# Mutations in a nanobody against a KTSC domain-containing protein

The target was a KTSC domain-containing protein from Enterobacterales.

Target sequence: MEKYQNRGGNSGIVAFTTTEDSITVKFKDGWHYIYNSIRPGVTDVDHMIAMAKAGSGLHGYINRKIRNNHFHKFR

Starting nanobody, numbered sequentially along the chain: DVQLQESGGGSVQAGGSLTLSCTASGLISSFTEIGWYRQAPGKERELIATIFIDGFTYYKDSVQGRFIITRDNTGDNTKSTVTLQMNRLKPEDTAVYYCNTLDIDTGERTWGQGTRVTVSS

Predicted structure:
């Protein structure tokens, strides 16, 4: 996985992996969340990939916009 | 790297059943998603079912209730065999079916060679 830079300093996200149409996010507690074109959909995934690579805004976007609309989670 | 071997395609009458098999070998981890895509002539490849090592499954609406995906791992996780039981087949299920692995940790995909399924009316 690629390290999340956490430029704001207060995100619970530690790492992520992207494909052309998905992102998997790893949190400090060891949970992984998969987001893809099925859930939450391509528009949100594209935004999340951009925020992950920028190292900023991703956790806030999940909390406000995505909530529990993930494809799958595992630890 | 991952190696895929597919089998089980063929021709069947509408209402019939077929079983597809995919054996993934190599470096298989708890981060590996294994699934089935299909591509009908003139259409885009579509995900129809996927399964995770923890037992979570996804089915596309058009196959839900008719197709059953199962996963059987050998004891050391060097191989996973994924089976797609296709029941109550319809002519619109005619396509080339592809096994696919996605390593969630690396983002790496591996595609099978494709297995043709033809459903006659």

All structures and effects on binding were computed rather than measured, and are at best plausible estimates.

## Step 1: phenylalanine 52 to isoleucine and phenylalanine 56 to threonine

In the binder's CDR2 loop, Phe52 and Phe56 both lay against target Phe71 and His72, and Phe52 also reached Ile34. With isoleucine and threonine in their places, predicted binding was far weaker, so the starting design remained the baseline. The variant could not be placed reliably on the target. Removing two rings probably cost aromatic packing, although their contributions were not separated.

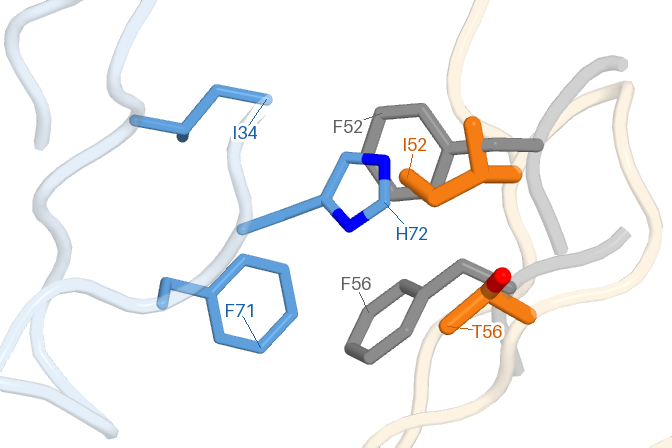
Phenylalanine 52 to isoleucine and phenylalanine 56 to threonine, with old side chains gray, new ones orange, and target Ile34, Phe71 and His72 blue. Each close-up shows one of several predicted models, with close polar atoms joined by dashes; the text follows the consensus of the predictions, so the two can differ.

## Step 2: glutamate 33 to methionine

Glu33 in CDR1 only grazed target Phe71. Methionine strengthened predicted binding and was carried forward. Met33 lightly touched target Ile34 and Phe71, while binder Phe52 shifted from those residues to Phe74, and binder Ile104 lost a backbone hydrogen bond to target Thr17. A flexible nonpolar side chain presumably suited this hydrophobic patch better than a carboxylate.

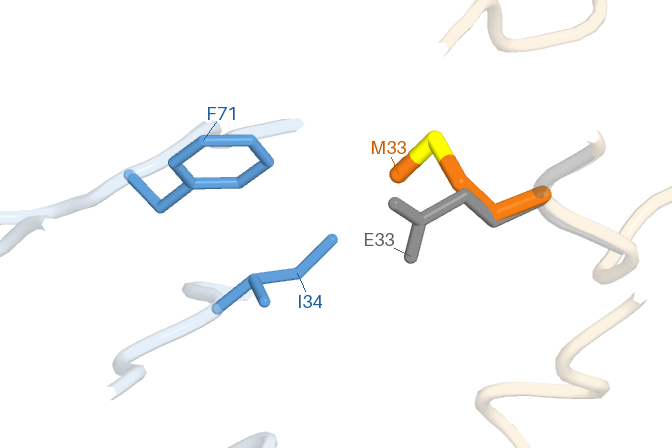
Glutamate 33 to methionine, with target Ile34 and Phe71.

## Step 3: phenylalanine 56 to leucine

Binder Phe56, which rested on target Phe71 and His72, was changed to leucine. Predicted binding became much weaker, and the mutation was dropped. No dependable model of the complex emerged. Because leucine is also hydrophobic, the size and flat shape of the phenyl ring probably mattered.

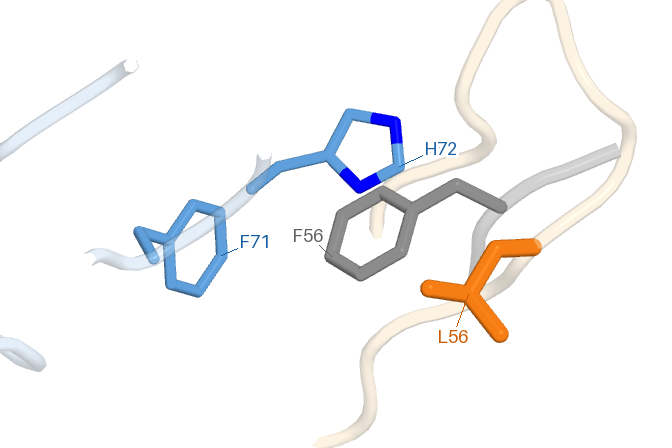
Phenylalanine 56 to leucine, with target Phe71 and His72.

## Step 4: phenylalanine 31 to alanine and threonine 50 to isoleucine

Phe31 in CDR1 contacted target His32 and Phe74, and Thr50 in CDR2 contacted target Phe71. The double mutation greatly weakened predicted binding and was not kept. Ala31 made no lasting contact, Ile50 still met Phe71, and binder Ile104 regained its bond to Thr17. Lost packing at position 31 or crowding at position 50 could have been responsible.

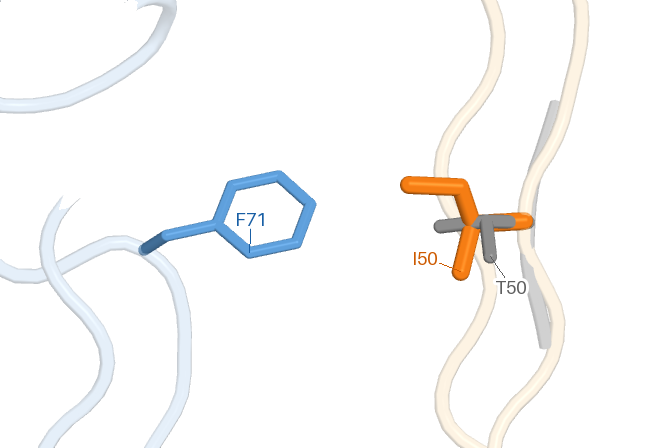
Threonine 50 to isoleucine, with target Phe71.

## Step 5: threonine 50 to leucine and aspartate 54 to glutamate

In CDR2, Thr50 sat against target Phe71, and Asp54 hydrogen-bonded to target His72. Lengthening both gave far weaker predicted binding, and the baseline stood. Leu50 and Glu54 preserved those interactions, while binder Phe52 regained target Ile34 and binder Ile104 its bond to Thr17. The contacts did not explain the loss.

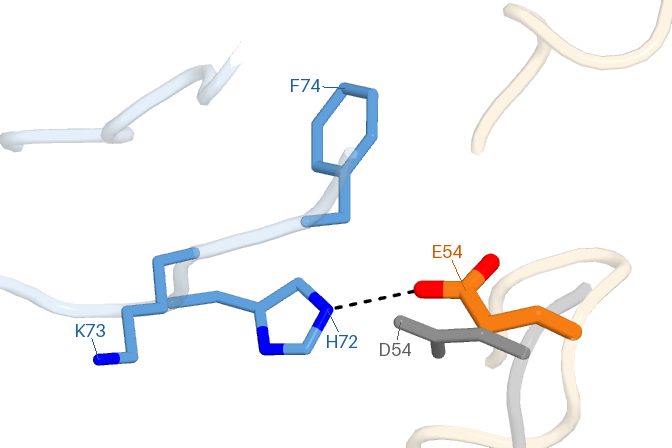
Aspartate 54 to glutamate, with target His72, Lys73 and Phe74.

## Step 6: phenylalanine 52 to lysine and aspartate 54 to methionine

Binder Phe52 leaned on target His72 and Phe74, beside the hydrogen bond from Asp54 to His72. Predicted binding was much weaker with lysine and methionine, and both were discarded. The binding orientation became uncertain. Placing a charge among rings and removing a hydrogen-bonding group were both plausible causes.

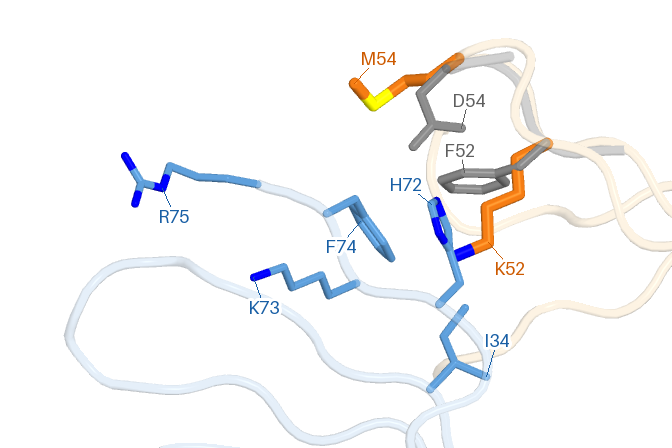
Phenylalanine 52 to lysine and aspartate 54 to methionine, superimposed on the baseline's pose, with target Ile34, His72, Lys73, Phe74 and Arg75.

## Step 7: phenylalanine 56 to tyrosine and threonine 106 to leucine

Binder Phe56 covered target Phe71 and His72, whereas Thr106 in CDR3 brushed target Thr17. The pair of mutations left predicted binding far weaker and was set aside. Tyr56 held His72 but lost Phe71, Leu106 still brushed Thr17, and binder Phe52 regained target Ile34. The added hydroxyl may have displaced the ring, although its effect was not isolated.

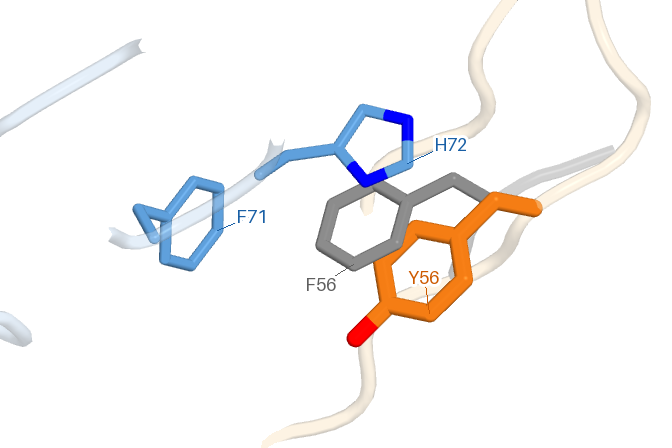
Phenylalanine 56 to tyrosine, with target Phe71 and His72.

## Step 8: threonine 106 to isoleucine

Binder Thr106, in marginal contact with target Thr17, became isoleucine. Predicted binding was essentially unchanged, and threonine was retained. Ile106 made the same faint contact. This tolerance hinted that tyrosine had caused the preceding loss, though isoleucine and leucine need not behave alike.

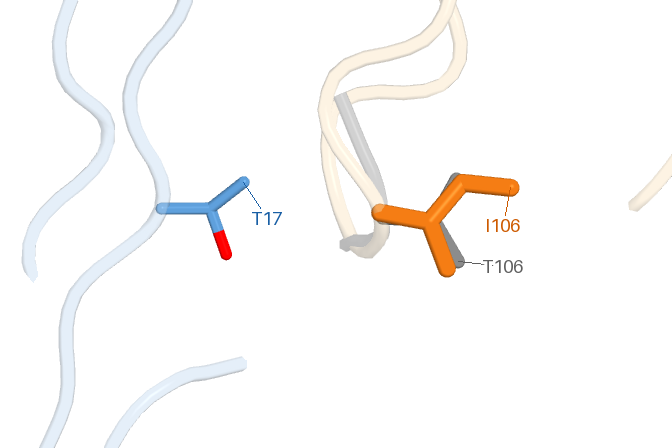
Threonine 106 to isoleucine, with target Thr17.

## Step 9: phenylalanine 31 to glutamine and aspartate 105 to glutamate

Binder Phe31 lay against target His32 and Phe74. In CDR3, the backbone of Asp105 hydrogen-bonded to target Thr17 and the Met1 backbone. Together the mutations made predicted binding stronger, giving a new baseline. Gln31 kept only Phe74, and Glu105 kept both bonds. Binder Met33 gained packing against target His72, as did binder Ile104 against target Thr24. The interface may have settled more closely, but neither mutation could be credited alone.

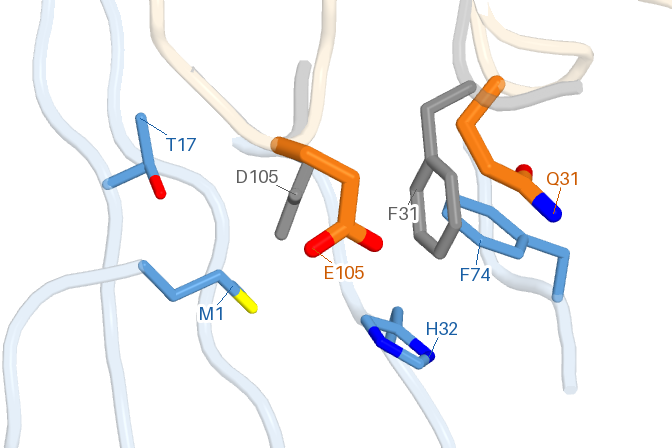
Aspartate 105 to glutamate and phenylalanine 31 to glutamine, with target Met1, Thr17, His32 and Phe74.

## Step 10: leucine 102 to proline and glutamate 105 to asparagine

In CDR3, Leu102 now skimmed target Thr19 and Ser22, and the Glu105 backbone bonded to target Met1 and Thr17. Predicted binding weakened sharply in the variant, which was rejected. Pro102 pressed against Thr19, and Asn105 bonded to the Met1 backbone but not to Thr17. Binder Gln31 and Met33 lost their packing, although Thr32 and Phe52 gained some. Proline's constrained backbone may have reshaped the loop, but asparagine could also have contributed.

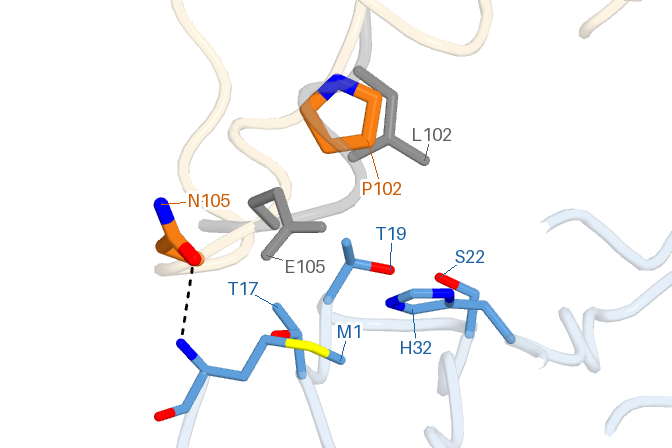
Glutamate 105 to asparagine and leucine 102 to proline, with target Met1, Thr17, Thr19, Ser22 and His32.

## Step 11: tyrosine 58 to tryptophan and threonine 106 to proline

Tyr58 in CDR2 rested on target Ile38 and Phe71, and binder Thr106 grazed target Thr17. Replacing both produced much weaker predicted binding, leaving the baseline in place. The complex could not be modelled with confidence. An oversized ring or a distorted CDR3 might have accounted for this.

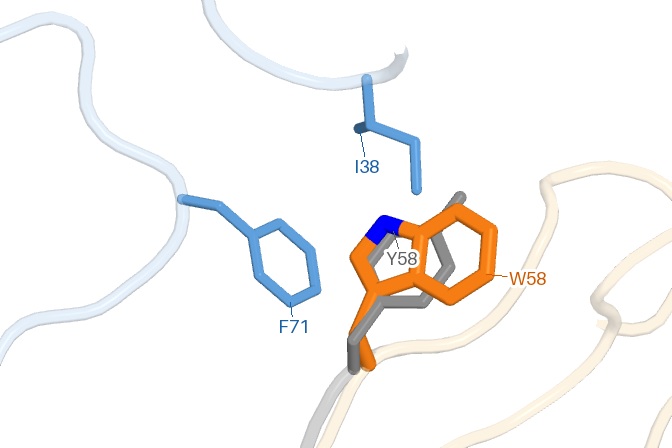
Tyrosine 58 to tryptophan, with target Ile38 and Phe71.

## Step 12: phenylalanine 52 to leucine

Leucine replaced binder Phe52, which contacted target His72 and Phe74. Predicted binding was far weaker, so phenylalanine stayed. Leu52 scarcely reached His72, binder Met33 lost its packing against Phe71 and His72, and binder Ile104 lost its packing against Thr24. The ring therefore appeared to support contacts beyond its own.

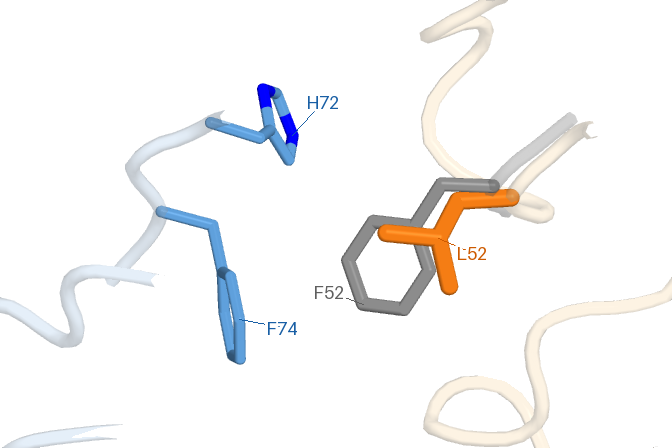
Phenylalanine 52 to leucine, with target His72 and Phe74.

## Step 13: serine 30 to glycine and isoleucine 104 to valine

Ser30 in CDR1 had no persistent target contact, while Ile104 in CDR3 nestled against target Thr24, Ile34 and Phe74. Stronger predicted binding followed, and both mutations entered the baseline. Gly30 likewise made no stable contact. Val104 kept the packing and added a backbone hydrogen bond to Thr24. Binder Asp54 gained packing against target His72, while Glu105 lost its bond to Met1. The smaller valine may have let the backbone approach the target strand, although glycine's flexibility could also have helped.

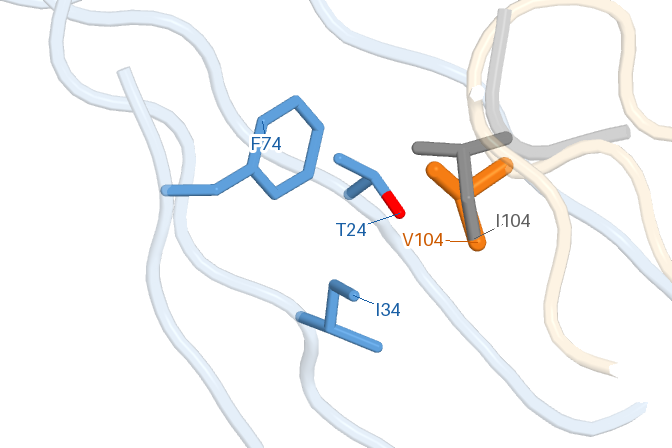
Isoleucine 104 to valine, with target Thr24, Ile34 and Phe74.

## Step 14: glutamine 31 to tyrosine and phenylalanine 56 to lysine

Binder Gln31 touched target Phe74, and binder Phe56 touched Phe71 and His72. This combination made predicted binding much weaker and was not adopted. Tyr31 kept Phe74, but Lys56 kept only His72. Binder Met33 lost its packing and Phe52 moved from Phe74 to Phe71, while Ile53 and Val104 gained contacts. Loss of the phenyl ring was a likely cause, given step 3, but was not isolated here.

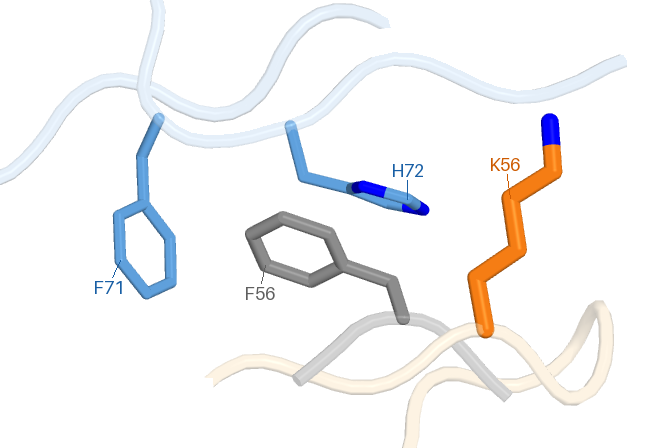
Phenylalanine 56 to lysine, with target Phe71 and His72.

## Step 15: glycine 107 to asparagine

Gly107 in CDR3 lay lightly along target Thr17, Thr18 and Thr19. Asparagine weakened predicted binding greatly, and glycine was kept. Asn107 packed against Thr17 and hydrogen-bonded to the Thr18 backbone, so the contacts alone did not account for the result. The loop may have needed a conformation that glycine adopts more easily.

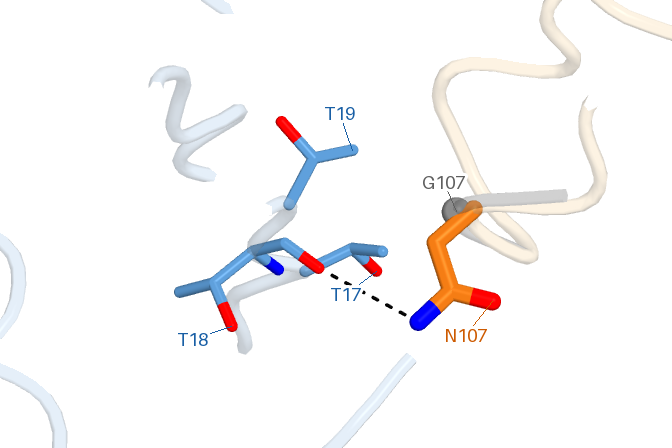
Glycine 107 to asparagine, with target Thr17, Thr18 and Thr19.

## Step 16: threonine 50 to arginine

Binder Thr50, which sat against target Phe71, became arginine. Predicted binding was weaker, and the baseline was retained. Arg50 left Phe71 and only just reached target Asn36, while binder Met33 lost its packing against His72. A long, charged side chain probably fitted poorly beside the target's ring.

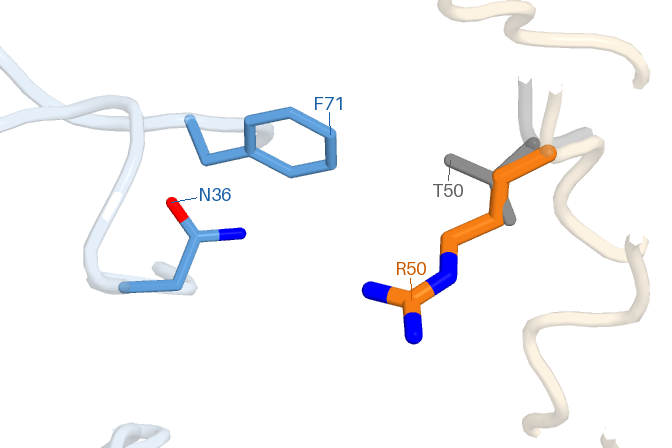
Threonine 50 to arginine, with target Asn36 and Phe71.

## The resulting design

The best design combined serine 30 to glycine, phenylalanine 31 to glutamine, glutamate 33 to methionine, isoleucine 104 to valine and aspartate 105 to glutamate. Its predicted binding was far stronger than that of the starting nanobody, and its interface was modelled with confidence.

Final sequence: DVQLQESGGGSVQAGGSLTLSCTASGLISGQTMIGWYRQAPGKERELIATIFIDGFTYYKDSVQGRFIITRDNTGDNTKSTVTLQMNRLKPEDTAVYYCNTLDVETGERTWGQGTRVTVSS

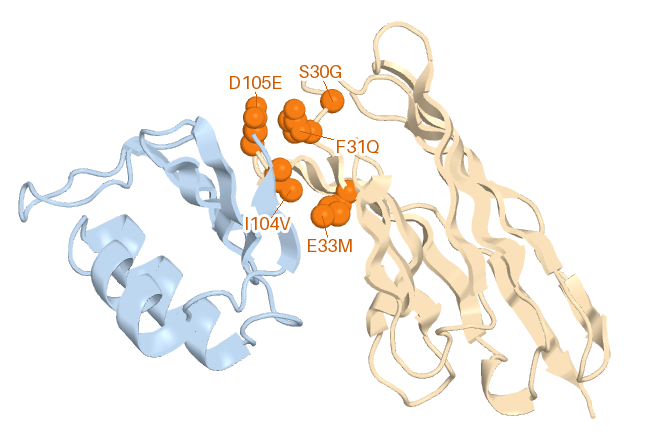
The whole final complex, with the target pale blue, the binder pale orange, and side chains that differ from the start as orange spheres.

The predictions favored a binder that covered the target strand bearing Phe71, His72 and Phe74. Phenylalanines at binder positions 52 and 56 were central, since even leucine replaced neither. Around them, the preferred residues were nonpolar methionine at 33 and compact threonine at 50. Binder Gln31 against Phe74, Asp54 bonded to His72, and Tyr58 against Ile38 and Phe71 completed this patch, although none was tested alone.

In CDR3, the favored design placed a small branched residue at 104 against target Thr24, Ile34 and Phe74, with backbone hydrogen bonds from 104 and 105. It kept glycine at 107 and a salt bridge, never varied, from Arg109 to target Asp21. Position 106 tolerated isoleucine without benefit.

The predictions disfavored replacing either central phenylalanine, placing glutamate at 33 or arginine at 50, and putting asparagine at 107 despite its added contacts. Less certainly, because they came only in paired mutations, they also disfavored larger hydrophobic residues at 50 or 58 and proline at 102 or 106.